Antibody Fv variants against a PadR family regulator

The target is a PadR family transcriptional regulator from Acidobacteriota bacterium.

Target sequence: MTHGKTSFTPGTPLPDHWFHILLALADDNRHGLGIIQEVTAQTDGHIQIWPGMLYLALKRMTDDGLVAETEPPMGFVAGGGRPRFYRITPLGRRACKTEADRHARLVNAARAKRILTRNL

Starting Fv, numbered sequentially along each chain: VH: QVQLVQSGAEVKKPGASVKVSCKAFGYGFSWYRMHWVRQAPGQGLEWVGWINPNAGSTKYAQKFQGRVTMTRDTSISTAYMELSRLRSDDTAVYYCARADYNKDNDWLDVWGQGTMVTVSS VL: DIQMTQSPSSVSASVGDRVTIACRASQDIDNGLNWYQQRPGKAPQLLIYAASKLQSGVPSRFSGSGSGTDFTLTINSLQPEDFATYYCQQEWNVPWTFGGGTKLEIK

A model of the two together, with the target as the first chain:
């Protein structure tokens, strides 16, 4: 049985859903639904983050300093209340880059081993 | 005008606790991390930790883990740092400082005036 | 933890001199370095962030340079009000850490 608590340790791989959340915040601040929508769009629907999983991850990433709450954009209107907006922090941006670099190395290895064809 | 105003000096005995306050003016208190930094007499600056005011989440330097508690009251834009089981080497000026940021970097752009905490028997 | 080493620990100089203060990080921190000035009996004040960017209101005689592990604060044409202690600080990773400080004394 694996304990479910996840935390950031520099130099170790990020959980996949943390990486996708950070990537979704790399170009814009977003509220929870906006993060879910962006992750879905950037993965062509292959990764869909459930709201419960999202907010647990956001809490843990906030505790670890990878994201932070930020002021909603001026004029933002949402049904049912004022949503929390999140930003990626400088530490979070660096963690995201490290993880992206790790993925790039794996793609290169897969090409060298002929699992993937050479790019077009 | 952005300003941080701290509570007054404190004298404590070893084993006691101290709680320092830091009231913020002139900015959206909830949206900027608040840091705590201390300076022993004649010594350099030492980072104690931070609090995210809206979420209330905290990060502490390892040497303070288990003895420091950072809290806040967003309704009065005030951050607090409590240090327990005080010893003489906790004698220092304790500063609060606001972290400003952009996409790539963080920095401490506004500092409180400092609170002297003296621990003596 | 990232250790920050400042040198020299103190320096004496005359008004009008050019002074340089070095700061070295124990690992690559890119441009994640800030500089603070602390006048006697006062709180620190931000001078430079992101290694080289001058904080608003700081005189242009101050400049910062470097990236990676080696950083420099330069004061051109030293003024009497520059008598202070200077600290570098890394924001690359937690815990945030400061250099040991450089005390600048005006002759």
């Amino acid at each position: 049985m694996t304990h479910g608590k996840t935390s950031f340790t520099p130099g170790t791989p990020l959980p996949d859903h943390w990486f996708h959340i950070l990537l979704a915040l790399a170009d814009d601040n977003r509220h929870g639904l906006g993060i879910i929508q962006e992750v879905t769009a950037q993965t062509d629907g292959h990764i869909q983050i459930w709201p419960g999983m999202l907010y647990l991850a956001l809490k843990r990433m906030t505790d670890d300093g990878l994201v932070a709450e930020t002021e909603p954009p001026m004029g933002f209107v949402a049904g049912g209340g004022r949503p929390r907006f999140y930003r990626i922090t400088p530490l979070g941006r660096r963690a995201c880059k490290t993880e992206a670099d790790r993925h790039a190395r794996l793609v290169n290895a897969a090409r060298a081993k002929r699992i993937l064809t050479r790019n077009l | 005008q952005v300003q941080l105003v701290q509570s007054g000096a404190e004298v404590k005995k070893p084993g006691a606790s101290v709680k320092v306050s830091c009231k913020a003016f002139g900015y959206g208190f909830s949206w900027y991390r608040m840091h705590w930094v201390r300076q022993a007499p004649g010594q350099g600056l030492e980072w104690v930790g931070w609090i995210n005011p809206n979420a209330g989440s905290t990060k502490y330097a390892q040497k303070f883990q288990g003895r420091v508690t950072m809290t806040r009251d967003t309704s009065i834009s005030t951050a607090y740092m409590e240090l327990s089981r005080l010893r003489s080497d906790d004698t220092a000026v304790y500063y609060c400082a606001r972290a400003d940021y952009n996409k790539d970097n963080d920095w401490l752009d506004v500092w409180g005036q400092g609170t002297m905490v003296t621990v003596s028997s | 933890d990232i250790q920050m080493t400042q040198s020299p620990s103190s320096v004496s100089a005359s008004v009008g001199d050019r002074v340089t203060i070095a700061c070295r990080a124990s690992q690559d921190i890119d441009n994640g370095l800030n500089w603070y000035q602390q006048r006697p009996g006062k709180a620190p004040q931000l001078l430079i962030y992101a290694a080289s960017k001058l904080q608003s209101g700081v005189p242009s005689r101050f400049s910062g340079s470097g990236s990676g592990t080696d950083f420099t604060l330069t004061i051109n044409s030293l003024q009497p009000e520059d008598f202070a202690t200077y600290y570098c600080q890394q924001e690359w990773n937690v815990p945030w850490t400061f250099g040991g400080g450089t005390k600048l004394e005006i002759k």

Every structure and every effect on binding here is a computed prediction, and none is a measurement.

1. The way I see it, heavy-chain p.Trp31Thr is a predicted loss for binding. The swap replaces a broad aromatic ring in CDR-H1 with a small polar side chain. Neither the starting Fv nor this candidate is placed reliably on the target, so no particular contact can be blamed. The starting Fv remains the working design.

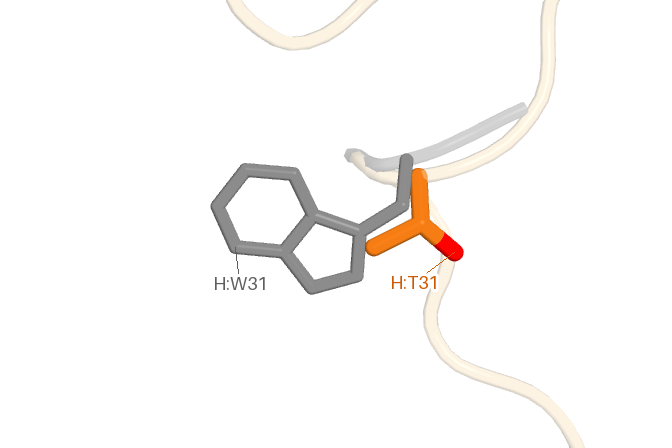
Heavy-chain p.Trp31Thr is shown with the old binder laid onto the new pose, the old side chain gray and the new one orange; target residues, blue in close-ups, are too distant to draw here. Here and below, any dashes link polar atoms that lie close in one sampled model; the description keeps to bonds found in a majority of the models.

2. Next to the working design, the heavy-chain p.Lys103Gln variant is predicted to bind the target worse. Glutamine keeps this CDR-H3 position polar but removes its positive charge and some of its reach. Either could matter, but the docking is uncertain both before and after, so the cause stays open. Lys103 is kept.

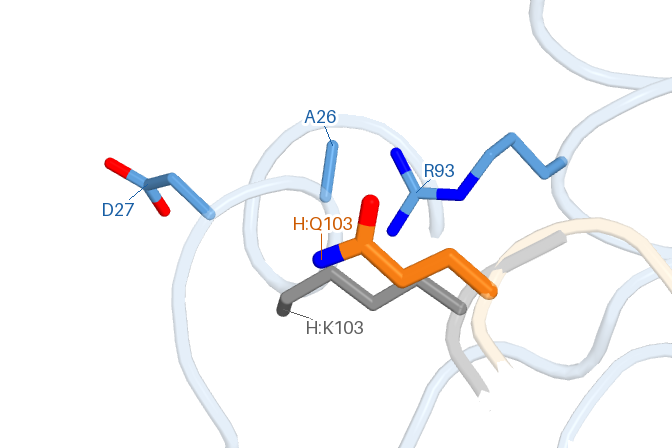
Heavy-chain p.Lys103Gln is shown with target Ala26, Asp27 and Arg93.

3. The heavy-chain variant p.Arg33Leu/p.Asp106Leu behaves in the model as a compromised binder. A positive charge in CDR-H1 and a negative charge in CDR-H3 both give way to hydrophobic leucine. There is no dependable pose to interpret, and the effects of the two swaps cannot be separated. Neither is carried forward.

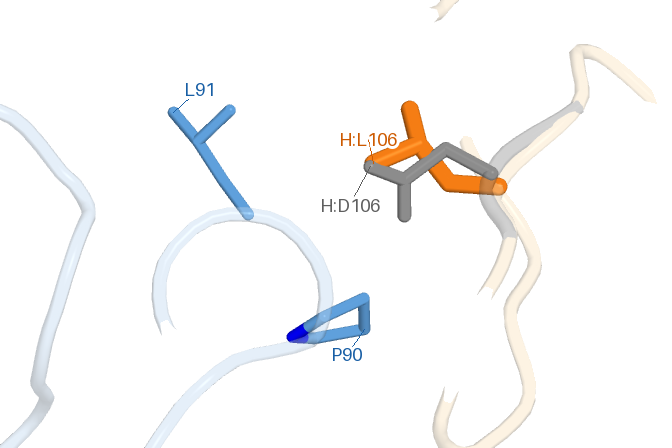
Heavy-chain p.Asp106Leu is shown with target Pro90 and Leu91, the old binder laid onto the new pose.

4. When heavy-chain p.Asn102Trp is modeled, the complex with the target is destabilized. A small amide in CDR-H3 becomes a bulky indole, which can bury a lot of surface if it finds a matching site. The Fv still has no well-defined position on the target, so contacts cannot account for the result. Asn102 stays.

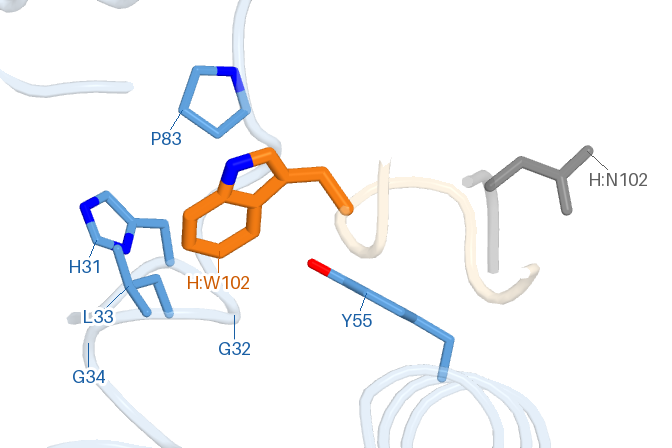
Heavy-chain p.Asn102Trp is shown with target His31, Gly32, Leu33, Gly34, Tyr55 and Pro83, the old binder laid onto the new pose.

5. Here light-chain p.Glu91Gln lowers predicted binding. The CDR-L3 side chain keeps nearly the same size and shape but loses its negative charge. That suggests the charge is useful, although both poses are too uncertain to identify a partner for it. The working design keeps Glu91.

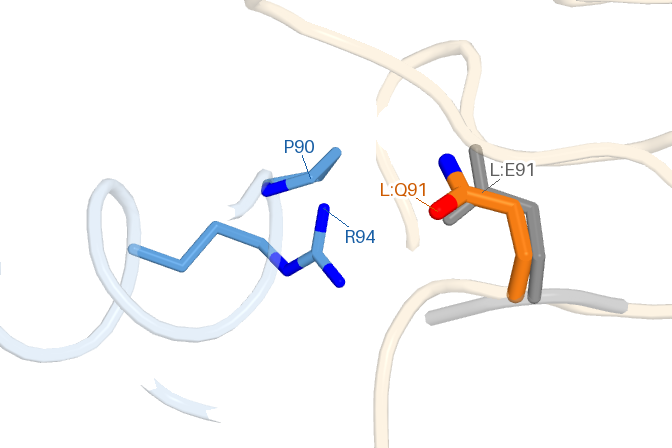
Light-chain p.Glu91Gln is shown with target Pro90 and Arg94.

6. My note on heavy-chain p.Asp106Glu reads: a better binder, by prediction. With aspartate at this CDR-H3 position the Fv has no reliable placement. With glutamate it takes up a defined pose, and Glu106 rests against Pro90 in a target helix. The charge is unchanged and the side chain is one methylene longer, so the added reach plausibly lets it meet the proline ring. This candidate becomes the working design.

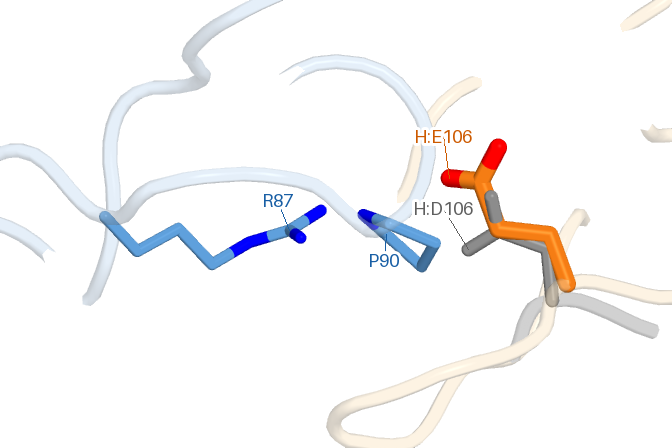
Heavy-chain p.Asp106Glu is shown with target Arg87 and Pro90.

7. As I read the prediction, heavy-chain p.Ser30Arg is a gain for binding. Neither the small serine nor the long, positively charged arginine makes a consistent contact with the target from this CDR-H1 position, so direct contacts do not explain the result. A longer-range attraction to acidic target residues such as Glu69 and Glu71 is possible, but that is a guess. Arg30 joins the working design.

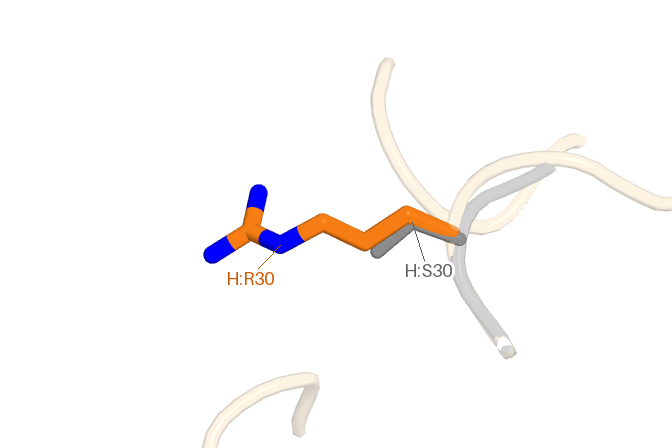
Heavy-chain p.Ser30Arg is shown, with no target residue near enough to draw.

8. Compared with the working design, the heavy-chain p.Asn54Ala/light-chain p.Gly32Ala variant is expected to bind the target better. In CDR-H2, Asn54 lies against target Glu69 and hydrogen bonds to it, while Ala54 keeps only the packing. In CDR-L1, Gly32 has no lasting target contact, while Ala32 just grazes target Arg94. The hydrogen bond therefore seems dispensable in this combination, and the light-chain alanine may stiffen its loop or fill a small gap. Neither swap is tested alone, so neither can take the credit. Both are carried forward.

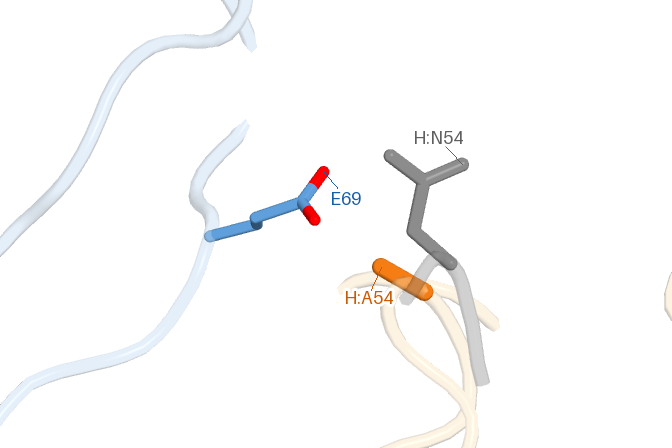
Heavy-chain p.Asn54Ala is shown with target Glu69.

9. The light-chain variant p.Asn93Gly/p.Pro95Leu behaves in the model as a binder about equivalent to the working design. Both swaps are in CDR-L3. Asn93 touches Pro10 in a target loop, and glycine gives up that contact. Position 95 makes no consistent target contact as either proline or leucine, but light-chain Val94 now leans on target Leu91. The lost and gained contacts may offset each other, or both may count for little. The working design is unchanged.

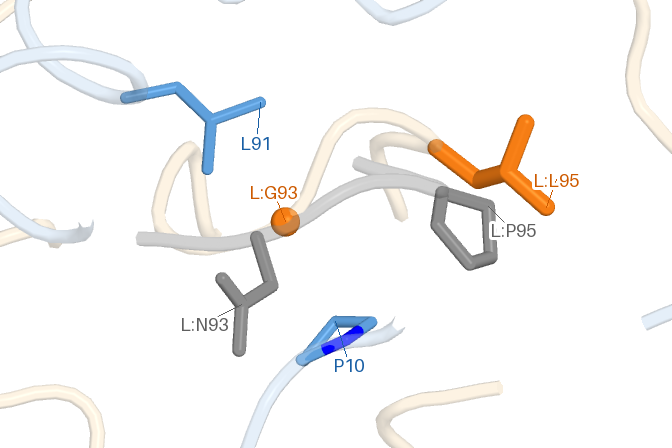
Light-chain p.Asn93Gly/p.Pro95Leu is shown with target Pro10 and Leu91.

10. When light-chain p.Asn93Gly is modeled alone, the stability of the complex is essentially unaffected. The contact with target Pro10 disappears again, this time with nothing gained elsewhere. Compensation is thus not needed to explain the previous candidate, and the simpler inference is that this contact contributes little. The swap offers no predicted advantage, so Asn93 stays.

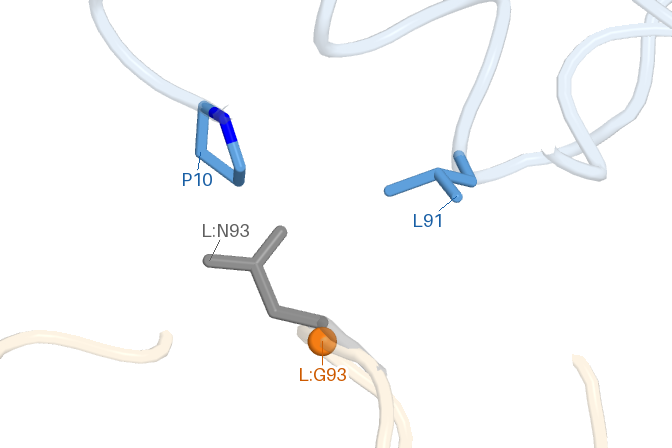
Light-chain p.Asn93Gly is shown with target Pro10 and Leu91.

11. Here heavy-chain p.Ser57Thr lowers computed binding. Ser57 in CDR-H2 sits against Asp63 in a target helix. Threonine keeps that contact and also reaches target Thr62, so a lost contact is not the explanation. Its extra methyl group may crowd the helix or restrict how the hydroxyl can turn. Touching more of the target does not necessarily mean fitting it better, and Ser57 is retained.

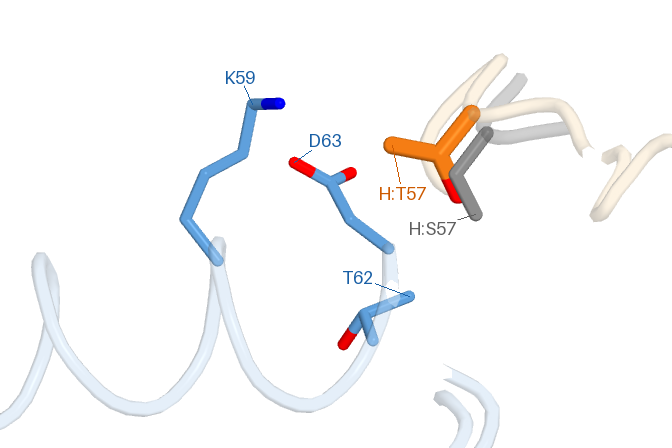
Heavy-chain p.Ser57Thr is shown with target Lys59, Thr62 and Asp63.

12. My note on heavy-chain p.Lys103Leu/light-chain p.Ala32Leu reads: a far worse binder, by prediction. Heavy-chain Lys103 lies along target Arg93 and hydrogen bonds to it through the backbone; leucine keeps the packing but loses the bond. Light-chain Leu32 presses against target Arg94, which alanine only brushes. Around that arginine, light-chain Glu91 loses its salt bridge and its backbone hydrogen bond. Heavy-chain Asp104 also loses its backbone bond to Arg94, while gaining a salt bridge to target Arg93. The bulkier light-chain residue may push Arg94 away from its polar partners, or the heavy-chain swap may shift CDR-H3. This candidate cannot distinguish the two, and both swaps are dropped.

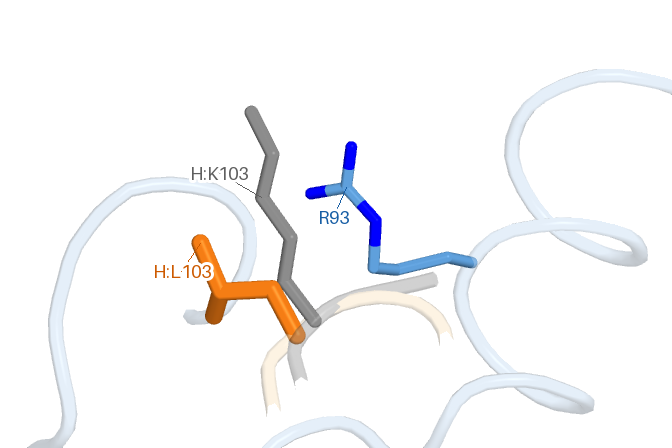
Heavy-chain p.Lys103Leu is shown with target Arg93.

13. The way I see it, heavy-chain p.Asp104Thr is close to a non-event for predicted binding. Aspartate and threonine both make a backbone hydrogen bond from this CDR-H3 position to target Arg94. Because the bond uses the main chain, it can survive a change of side chain, and the negative charge appears to add little. The working design keeps Asp104.

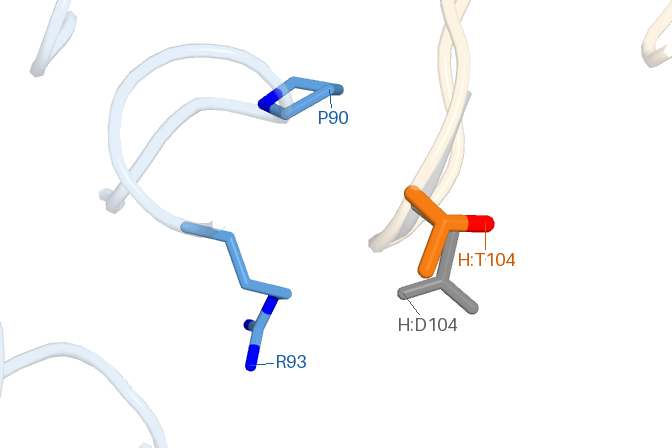
Heavy-chain p.Asp104Thr is shown with target Pro90 and Arg93.

14. Next to the working design, the light-chain p.Trp92Asp variant is predicted to bind the target about equally well. Trp92 in CDR-L3 lies against target Arg94 and makes a backbone hydrogen bond to it. Aspartate preserves that bond and trades the packing for a salt bridge. Arginine can pair with either an aromatic face or a carboxylate, and here the two seem to be of similar value. Trp92 stays.

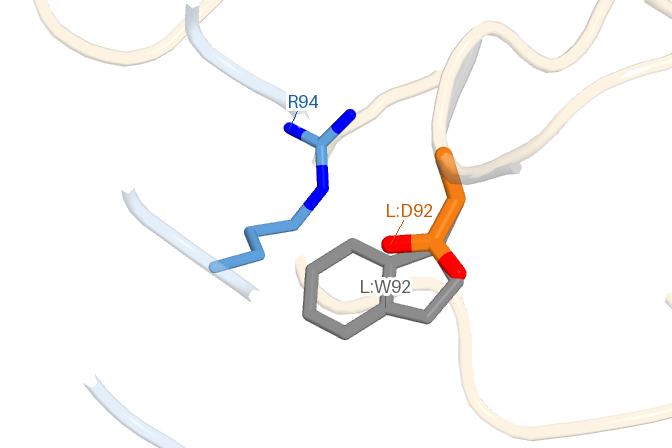
Light-chain p.Trp92Asp is shown with target Arg94.

15. The heavy-chain variant p.Trp31Phe/p.Lys103Asp behaves in the model as a severely compromised binder. Trp31 spreads across target Glu69, Thr70, Glu71 and Pro72, where a strand runs into a loop, while the smaller phenylalanine covers only Thr70 and Glu71. Asp103 keeps lysine's packing and backbone hydrogen bond with target Arg93 and adds a salt bridge to it. Elsewhere, heavy-chain Arg30 gains a salt bridge to target Glu69, and heavy-chain Asn52 comes to rest on target Thr62. These additions do not rescue the candidate. Reduced aromatic coverage is a plausible cause, but single swaps at both positions gave predicted losses in candidates 1 and 2, so either change could contribute. Neither is kept.

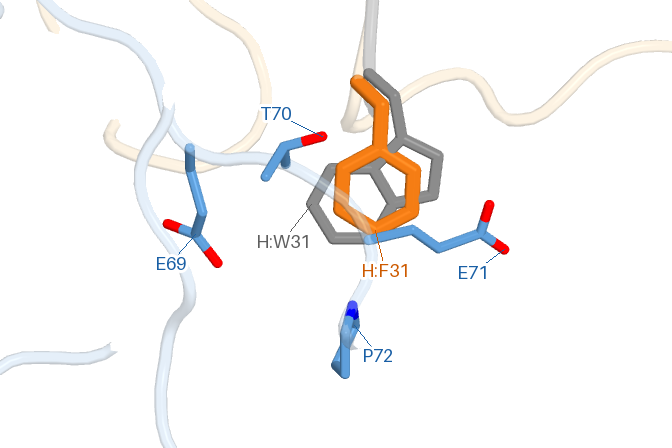
Heavy-chain p.Trp31Phe is shown with target Glu69, Thr70, Glu71 and Pro72.

The best design in the series is candidate 8, which carries heavy-chain p.Ser30Arg/p.Asn54Ala/p.Asp106Glu and light-chain p.Gly32Ala. It is predicted to bind far better than the starting Fv, and its interface is modeled with moderate confidence.

Final sequence: VH: QVQLVQSGAEVKKPGASVKVSCKAFGYGFRWYRMHWVRQAPGQGLEWVGWINPAAGSTKYAQKFQGRVTMTRDTSISTAYMELSRLRSDDTAVYYCARADYNKDNEWLDVWGQGTMVTVSS VL: DIQMTQSPSSVSASVGDRVTIACRASQDIDNALNWYQQRPGKAPQLLIYAASKLQSGVPSRFSGSGSGTDFTLTINSLQPEDFATYYCQQEWNVPWTFGGGTKLEIK

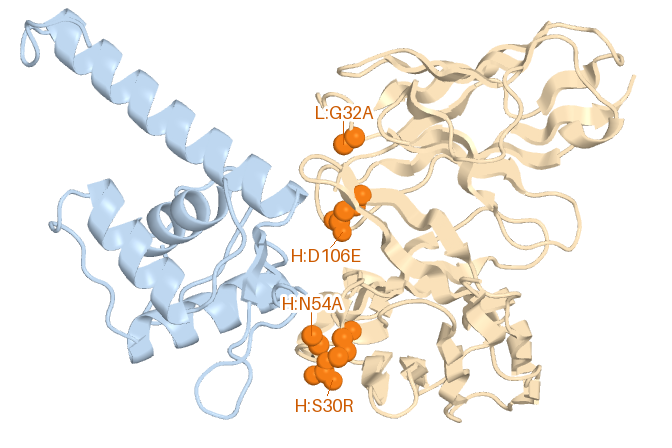
The whole final complex is shown with the target pale blue, the binder pale orange and the side chains that differ from the start as orange spheres.

Against this target, the predictions favor a binder that holds the helix bearing Pro90, Arg93 and Arg94 with CDR-H3 and CDR-L3. At heavy-chain 106, beside target Pro90, they prefer glutamate to the shorter aspartate. At heavy-chain 103, along target Arg93, they prefer lysine: every candidate replacing it ranks lower, though only glutamine is tested alone. At light-chain 91 they prefer glutamate to glutamine, which fits its salt bridge to target Arg94 in the final model. Nearby, light-chain 92 accepts tryptophan or aspartate and heavy-chain 104 accepts aspartate or threonine, with their backbone bonds to that arginine intact. Light-chain 93 can lose its side chain at little predicted cost.

Across the rest of the site, the predictions favor a broad tryptophan at heavy-chain 31 over target Glu69 to Pro72, and a small serine at heavy-chain 57 against target Asp63. They also favor arginine at heavy-chain 30, for reasons the contacts leave unclear, and alanines at heavy-chain 54 and light-chain 32 as a pair. In the final model, heavy-chain Arg33 hydrogen bonds to the backbone of target Gly65, heavy-chain Trp50 covers that glycine, heavy-chain Lys59 forms a salt bridge with target Asp64, and heavy-chain Tyr101 lies against target Arg87. None of these is swapped alone, so their individual worth is unknown.

The predictions argue against shrinking heavy-chain Trp31, adding a branch at heavy-chain 57, or making changes that strip target Arg94 of its polar partners. They also give no reason to accept a swap merely because it adds a contact or a salt bridge.